The target is the GB1/RHD3-type G domain of ROOT HAIR DEFECTIVE 3 homolog 1, a protein from Arabidopsis thaliana. Its site is a largely hydrophobic surface of helices and strands, bordered by loops that carry several charged side chains.

The target sequence: GLSYAVVSIMGPQSSGKSTLLNHLFGTNFMEMDAFKGRSQTTKGIWLARCAGIEPCTLVMDLEGTDGRERGEDDTAFEKQSALFALAISDIVLINMWCHDIGREQAANKPLLKTVFQVMMRLFSPRKTTMLFVIRDKTRTPLENLEPVLREDIQKIWDSVPKPEAHKETPLSDFFNVEVVALSSYEEKEEQFKEQIASLRQRFMHSIAPGGLAGDR

The starting design, a 63-residue minibinder with three helices: DEEEYRLFMRLLELFKMLPVDARILRKIAEKAERYVRDHGGKPIDKKEIIRIIVEVKEEELRQ

A model of the two together, with the target as the first chain:
Amino acid sequence: GLSYAVVSIMGPQSSGKSTLLNHLFGTNFMEMDAFKGRSQTTKGIWLARCAGIEPCTLVMDLEGTDGRERGEDDTAFEKQSALFALAISDIVLINMWCHDIGREQAANKPLLKTVFQVMMRLFSPRKTTMLFVIRDKTRTPLENLEPVLREDIQKIWDSVPKPEAHKETPLSDFFNVEVVALSSYEEKEEQFKEQIASLRQRFMHSIAPGGLAGDR
Amino acid sequence: DEEEYRLFMRLLELFKMLPVDARILRKIAEKAERYVRDHGGKPIDKKEIIRIIVEVKEEELRQ
Repeated sequence: GLSYAVVSIMGPQSSGKSTLLNHLFGTNFMEMDAFKGRSQTTKGIWLARCAGIEPCTLVMDLEGTDGRERGEDDTAFEKQSALFALAISDIVLINMWCHDIGREQAANKPLLKTVFQVMMRLFSPRKTTMLFVIRDKTRTPLENLEPVLREDIQKIWDSVPKPEAHKETPLSDFFNVEVVALSSYEEKEEQFKEQIASLRQRFMHSIAPGGLAGDR
Repeated sequence: DEEEYRLFMRLLELFKMLPVDARILRKIAEKAERYVRDHGGKPIDKKEIIRIIVEVKEEELRQ
């Protein structure tokens, strides 16, 4: 079986990606403080080997890839960053706000289109796990949100031009889609910590059969 | 795959403690596109893309 795992995180600017990784894996990625003002992050992908998780686990922070999709120069960088992350990731965390579910203007839509295009164009299907992390979930139960989110994902997949080799290939050949939710750290800290601890346990067993990376 | 694991461990050694900068990302993307083109559109498996990444970084370090 596998003896390593690679995890990356993607999502909108200022969505707390580095904070999430730091809580899950004990990493020291730079945290964005909403009240310190906006700054451009250094272009690049930050890597850390996670201590304390038995399968050797590499964690990637793509903080510099999400806030610049509006500029043409940043489009090439974002595609190249997605390529690198998808090339080696077994698990891709998609960080998103609860209120984006069901919205036409969801912040992750351009990112997901790029992810699907890169994966279909360049890489063999390998059932990469896409774990959607719904941030700041309110009272709406996850079982009511998840079907809507899965429909959103399928619509994006259907909208992406398909290369000849994949005209009939389903999303499930390329990706295993999973969904989890986290409450607000600021408003429900104890619930958030419990949810993080539960999620961390899944990474402790990621390469075991049935784990987040175990069915490849 | 023991070869894939060795390549992954080499990748970790080559990229420790520093960000993967835009120049390296561009070179990796260029080689990946070339690989697909040179192989008639055949997609890249995980072992081969890890090899490409390692090769790009090793070439940079020799300069």

All structures and binding effects here are computed estimates, and none has been tested experimentally. Each trial changes the running best, initially the starting design, and substitutions always refer to binder residues.

If V36→L were adopted, would it be worth keeping? No, predicted binding declines. In helix 2, valine rests against the target's L122, whereas leucine only grazes L122 and R121. The larger hydrophobic side chain brings no closer packing here, and the starting design stays.

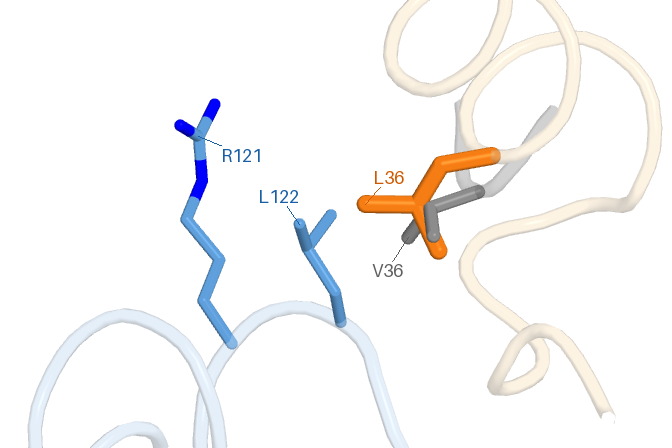
V36→L beside target R121 and L122, with the old side chain gray, the new one orange and target residues blue. Dashes in these pictures mark polar contacts in a single prediction; the text goes by what most predictions agree on, which may be fewer bonds.

Is binding preserved in the L18→V/K46→H variant? It is predicted to be preserved and improved. Loop position 18 trades a light touch on target L47 for one on W46. In helix 3, histidine gives up lysine's salt bridge to target D90, but hydrogen-bonds to R126 and avoids a like charge near R216. This trial alone cannot divide the credit, and both substitutions enter the running best.

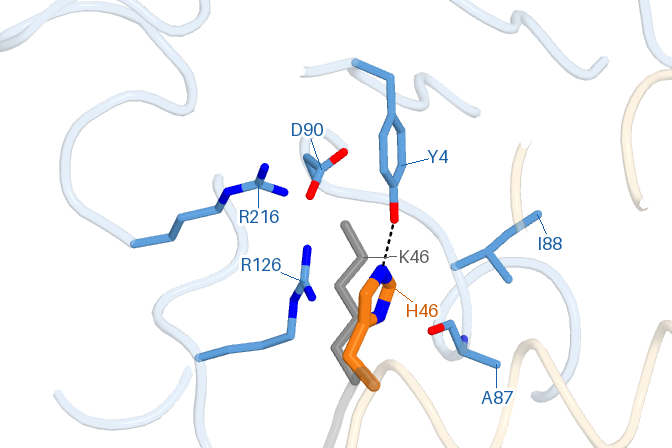
K46→H among target Y4, A87, I88, D90, R126 and R216.

Does M17→V/I53→V favor binding or disfavor it? The prediction strongly disfavors it. Position 17 loses its faint contact with target W46, while the shortened residue 53 still meets target F84. Packing elsewhere on target L47, L58 and Q80 is lost. Valine suits helices relatively poorly, so these substitutions may unsettle the binder's shape.

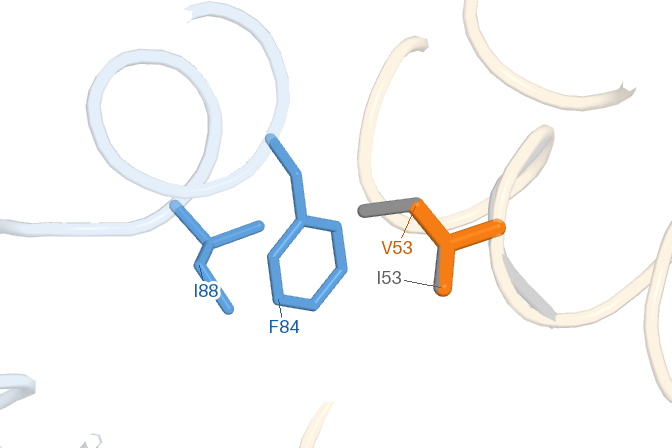
I53→V next to target F84 and I88.

Is Y5→F/Y35→F/H46→K likely to strengthen binding? No, it is expected to weaken it greatly. Beforehand, binder Y5 lies against target Y4, binder Y35 has no stable target contact, and H46 hydrogen-bonds to target Y4, A87 and R126. The variant cannot be placed reliably on the target, so there are no new contacts to explain the loss.

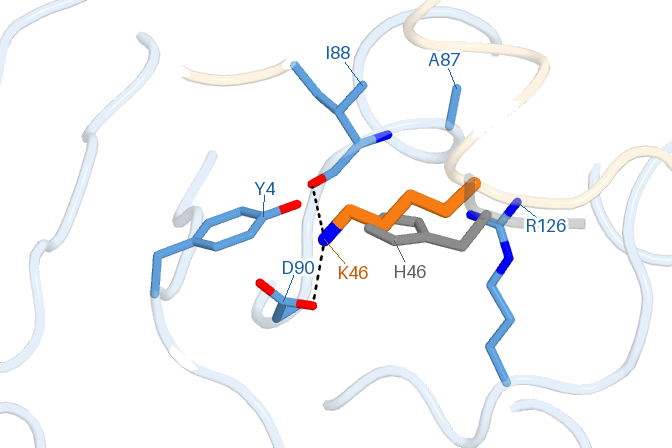
H46→K with target Y4, A87, I88, D90 and R126.

Would H46→K be worth keeping on its own? Yes, predicted binding improves slightly. Lysine recovers the salt bridge to target D90 and the hydrogen bond to the I88 backbone, which may outweigh repulsion from target R216. This becomes the running best, differing from the start only by L18→V. The earlier gain therefore traces to that valine, though its faint contact hardly explains why, and the previous trial's loss implicates one or both tyrosine substitutions.

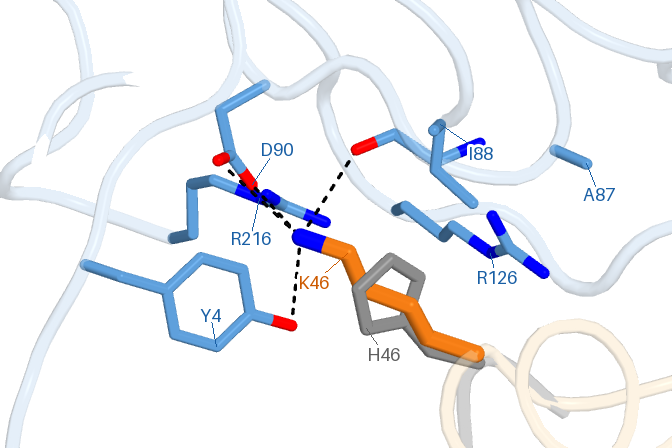
H46→K among target Y4, A87, I88, D90, R126 and R216.

Does the L25→K variant preserve binding? No, modeled binding is sharply reduced. From helix 2, leucine sits among target I45, F77, S81 and F84. Lysine yields no dependable bound arrangement, plausibly because this mostly nonpolar patch would strip water from its charge without offering a partner in return.

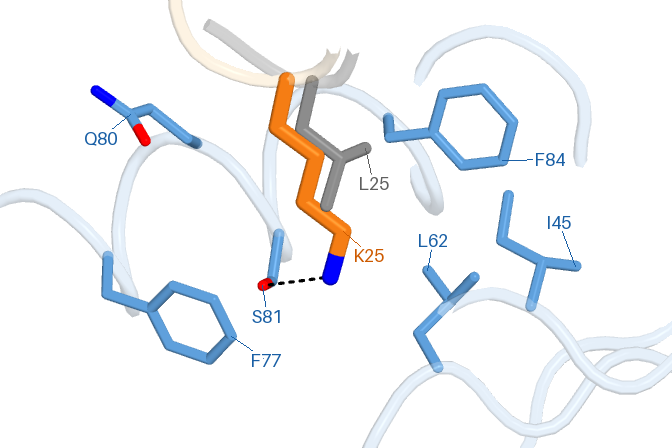
L25→K with target I45, L62, F77, Q80, S81 and F84.

Does F8→S favor binding or work against it? Neither, the prediction suggests. The phenylalanine in helix 1 spans target Y4, V6, C56 and L58. Serine reaches only Y4 but hydrogen-bonds to it, while binder M9 takes up contact with target C56 and L58. That may compensate for the missing ring. The running best keeps F8.

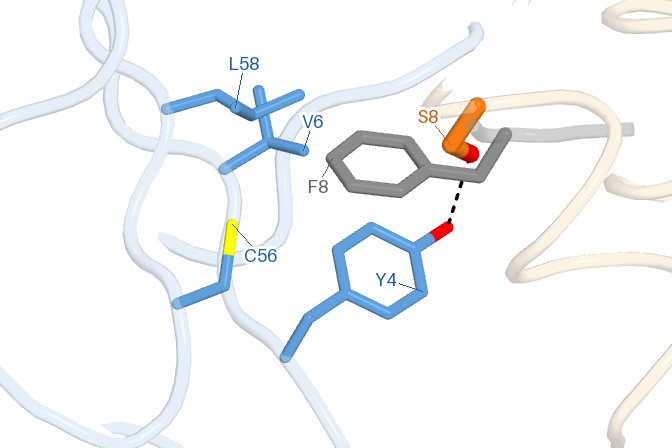
F8→S facing target Y4, V6, C56 and L58.

Is E4→Y/P19→M/A32→Y likely to tighten binding? No, it is predicted to become far weaker. The original E4 hydrogen-bonds to target Y4, P19 leans on target W46, and A32 just brushes target L122. No trustworthy placement emerges for the variant. Losing proline's rigidity in the loop or crowding the interface with tyrosines could each contribute.

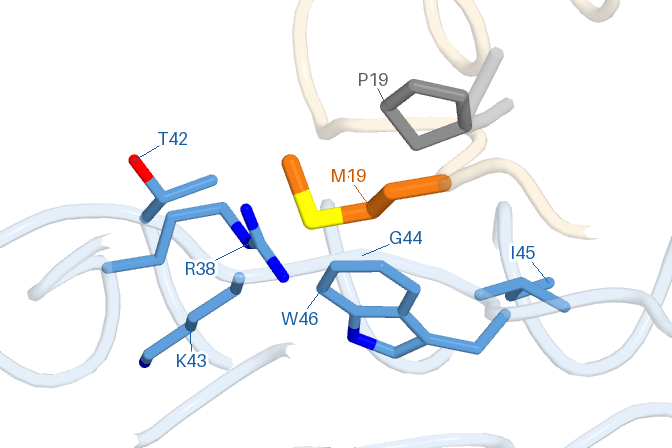
P19→M near target R38 and the stretch from T42 to W46.

If Y5→K/F15→N were adopted, would it be worth keeping? No, computed binding falls steeply. Lysine gives up the packing against target Y4 and only skims S3. Asparagine still meets target L47 and hydrogen-bonds to its backbone, but the binder's loop loses packing on target W46 and L47. The new polar contact seems a poor exchange for these aromatic rings in helix 1.

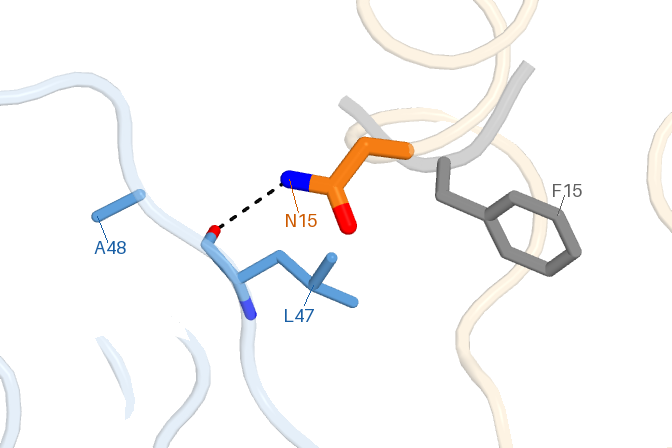
F15→N beside target L47 and A48.

Is binding preserved with F15→I/R26→Y/I53→W? No, it is greatly reduced in the prediction. Each new side chain reaches more of the target, with tryptophan extending from F84 to L47, M60 and I88. However, the binder shifts, and its V20 loses a backbone hydrogen bond to target I45. The added bulk may push it into a poorer overall fit.

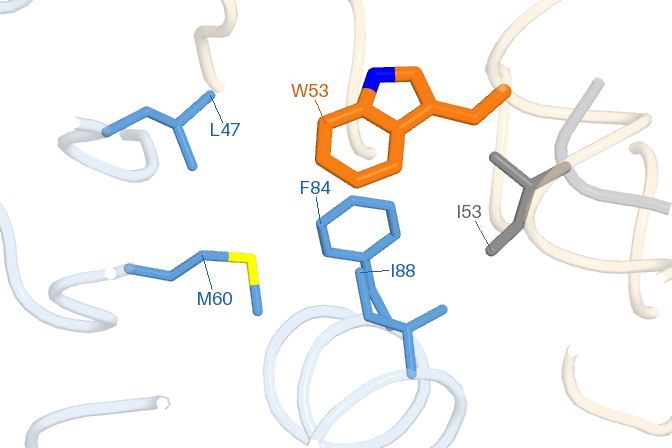
I53→W among target L47, M60, F84 and I88.

Does A22→S/E33→W/K46→E favor binding or disfavor it? It heavily disfavors modeled binding. Serine keeps alanine's contact with target F77, while tryptophan replaces the salt bridge to target R121 with packing on R121 and L122. Glutamate at 46 pairs with target R126 and R216 but sits near the negative D90. Either charge change could be costly, though neither is isolated.

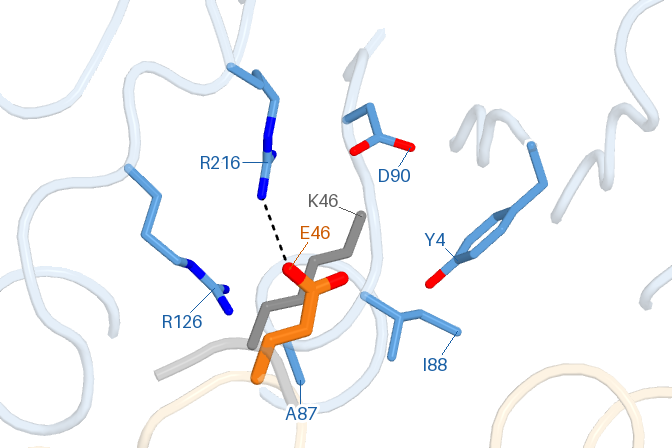
K46→E among target Y4, A87, I88, D90, R126 and R216.

Is F15→V/M17→I likely to strengthen binding? No, a large loss is predicted. Valine still touches target L47 and adds M30, while position 17 loses its light touch on target W46. Backbone hydrogen bonds from binder V20 to target I45 and from binder I44 to target R126 disappear. Both new side chains branch close to the backbone, which may disturb the end of helix 1.

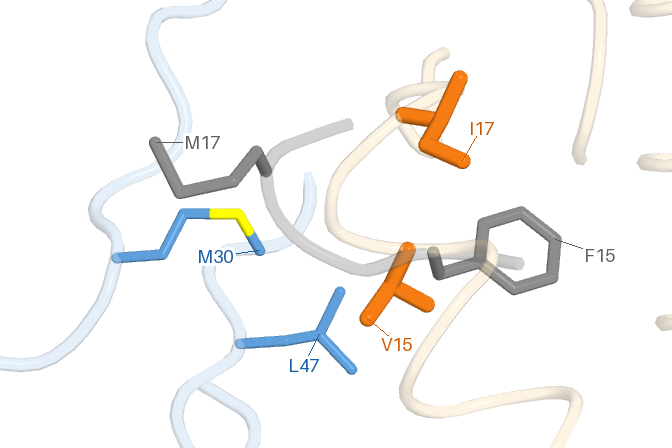
F15→V/M17→I with target M30 and L47.

Would D21→S/V36→L be worth adopting? Not especially, as predicted binding barely changes. The loop aspartate has no lasting target contact, and serine only brushes target K43 and G44. Leucine this time rests on target L122 as valine does. These modest local differences fit the outcome, and neither substitution is carried forward from this trial.

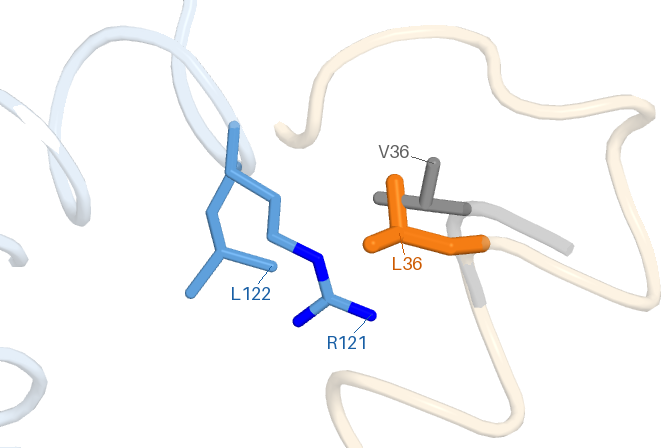
V36→L alongside target R121 and L122.

Does binding hold up in the F8→Y/L25→H variant? No, it is predicted to drop sharply. F8 and L25 both lie against largely nonpolar target patches, and the variant has no reliable bound position. Since position 8 tolerates serine and position 25 rejects lysine, a polar histidine near target F77 and F84 is the likelier culprit, although tyrosine's extra bulk may also matter.

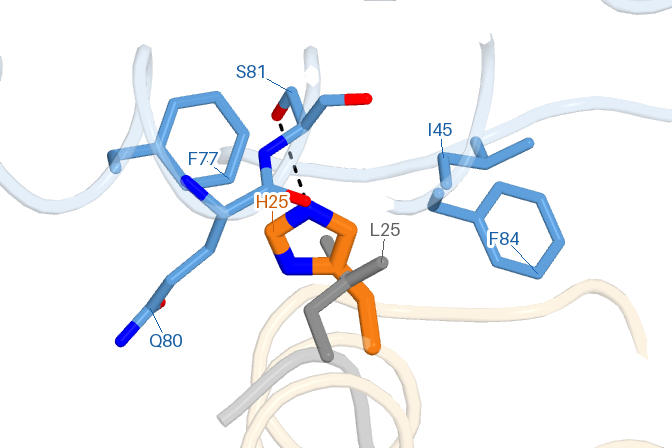
L25→H with target I45, F77, Q80, S81 and F84.

Does V36→L/I49→S/K57→F help binding or hinder it? It helps, according to the prediction. In helix 3, I49 packs against target A87 and F123, whereas serine keeps the A87 contact and hydrogen-bonds to its backbone and to target R126. Leucine at 36 stays on target L122, and neither residue at 57 steadily touches the target. Elsewhere, binder F15 gains target L58 and F84, while V20 loses its backbone bond to target I45. Serine's polar contacts are an appealing explanation, but it is never tested alone. All three substitutions join the running best.

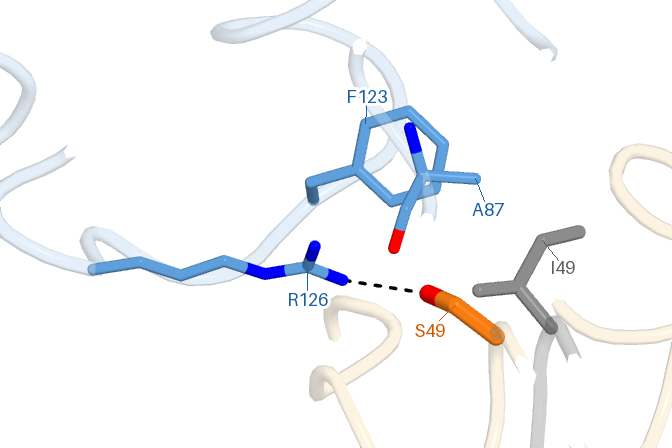
I49→S beside target A87, F123 and R126.

Is K16→D likely to strengthen binding? No, the expected effect is about neutral. Lysine and aspartate both lie against target F35, and neither forms a salt bridge with the target. That may be why reversing this charge in helix 1 matters so little. The running best keeps lysine.

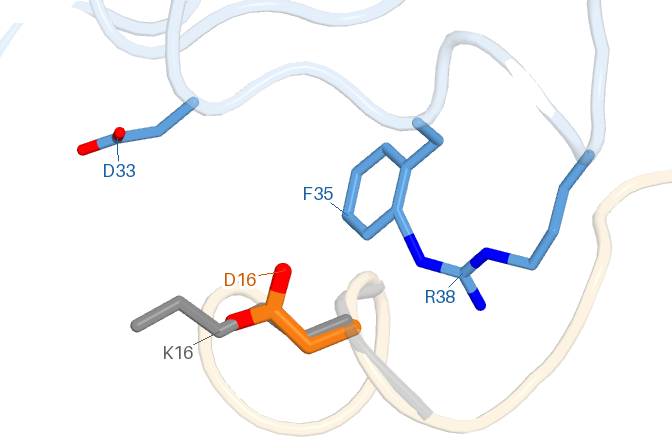
K16→D near target D33, F35 and R38.

If A22→V were adopted, would it earn its place? Not really, since computed binding hardly moves. Valine retains alanine's contact with target F77 and also reaches K43. There appears to be room for a slightly larger side chain here in helix 2, with little reward for filling it, and alanine stays.

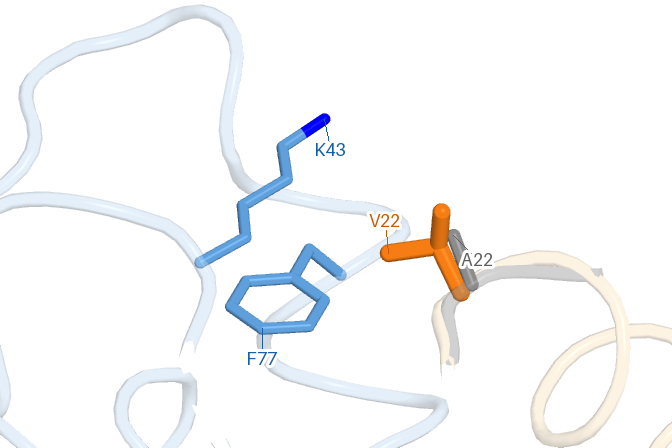
A22→V beside target K43 and F77.

Is binding preserved in the F15→M/I44→L variant? Yes, it is essentially preserved in the model. Methionine keeps contact with target L58 and F84 and trades F35 and L47 for I45. Leucine retains isoleucine's packing on target F123 and its hydrogen bonds to L122, S124 and R126. Those bonds use the binder's backbone, which probably makes a similar side chain easy to accept. The running best is unchanged.

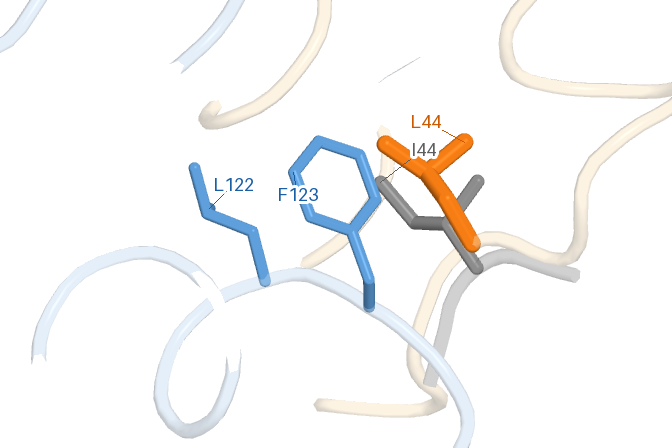
I44→L next to target L122 and F123.

The best design overall carries L18→V/V36→L/I49→S/K57→F. It is predicted to bind far better than the start, with a confidently modeled interface.

Its sequence: DEEEYRLFMRLLELFKMVPVDARILRKIAEKAERYLRDHGGKPIDKKESIRIIVEVFEEELRQ

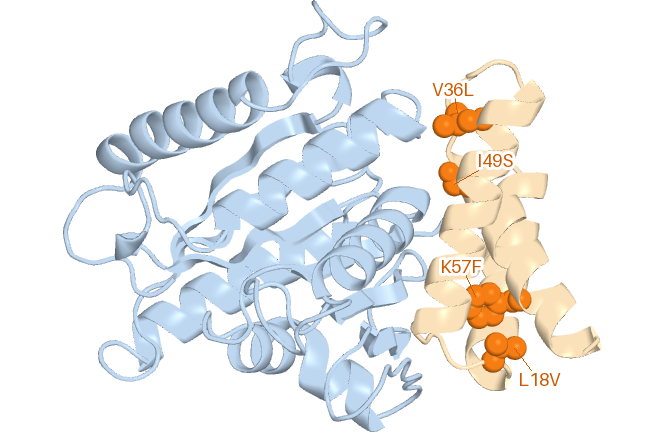
The final complex, with the target pale blue, the binder pale orange and side chains that differ from the start as orange spheres.

For this target, the predictions favor a hydrophobic center with well-matched polar edges. Binder L25 sits against target I45, F77 and F84, with binder F15, V20, I28 and I53 also gathered around F84. Position 15 seems to suit a sizeable nonpolar residue, phenylalanine or methionine, and valine is preferred to leucine at loop position 18.

At the edges, the favored design pairs binder E33 with target R121 and binder K46 with target D90. It places a small polar serine at 49 near target A87 and R126, and bonds the backbone of binder I44 to target L122 and S124. It also keeps Y5 against target Y4, while binder positions 8, 16 and 22 each tolerate a substitution without clear gain.

The clearest thing to avoid is a charge at binder position 25, and probably any polar residue there. With less certainty, because the substitutions come in groups, the predictions also discourage small residues at 15, valine or isoleucine at 17, resizing I53, replacing Y5 or P19, and disrupting the salt bridges to target R121 and D90.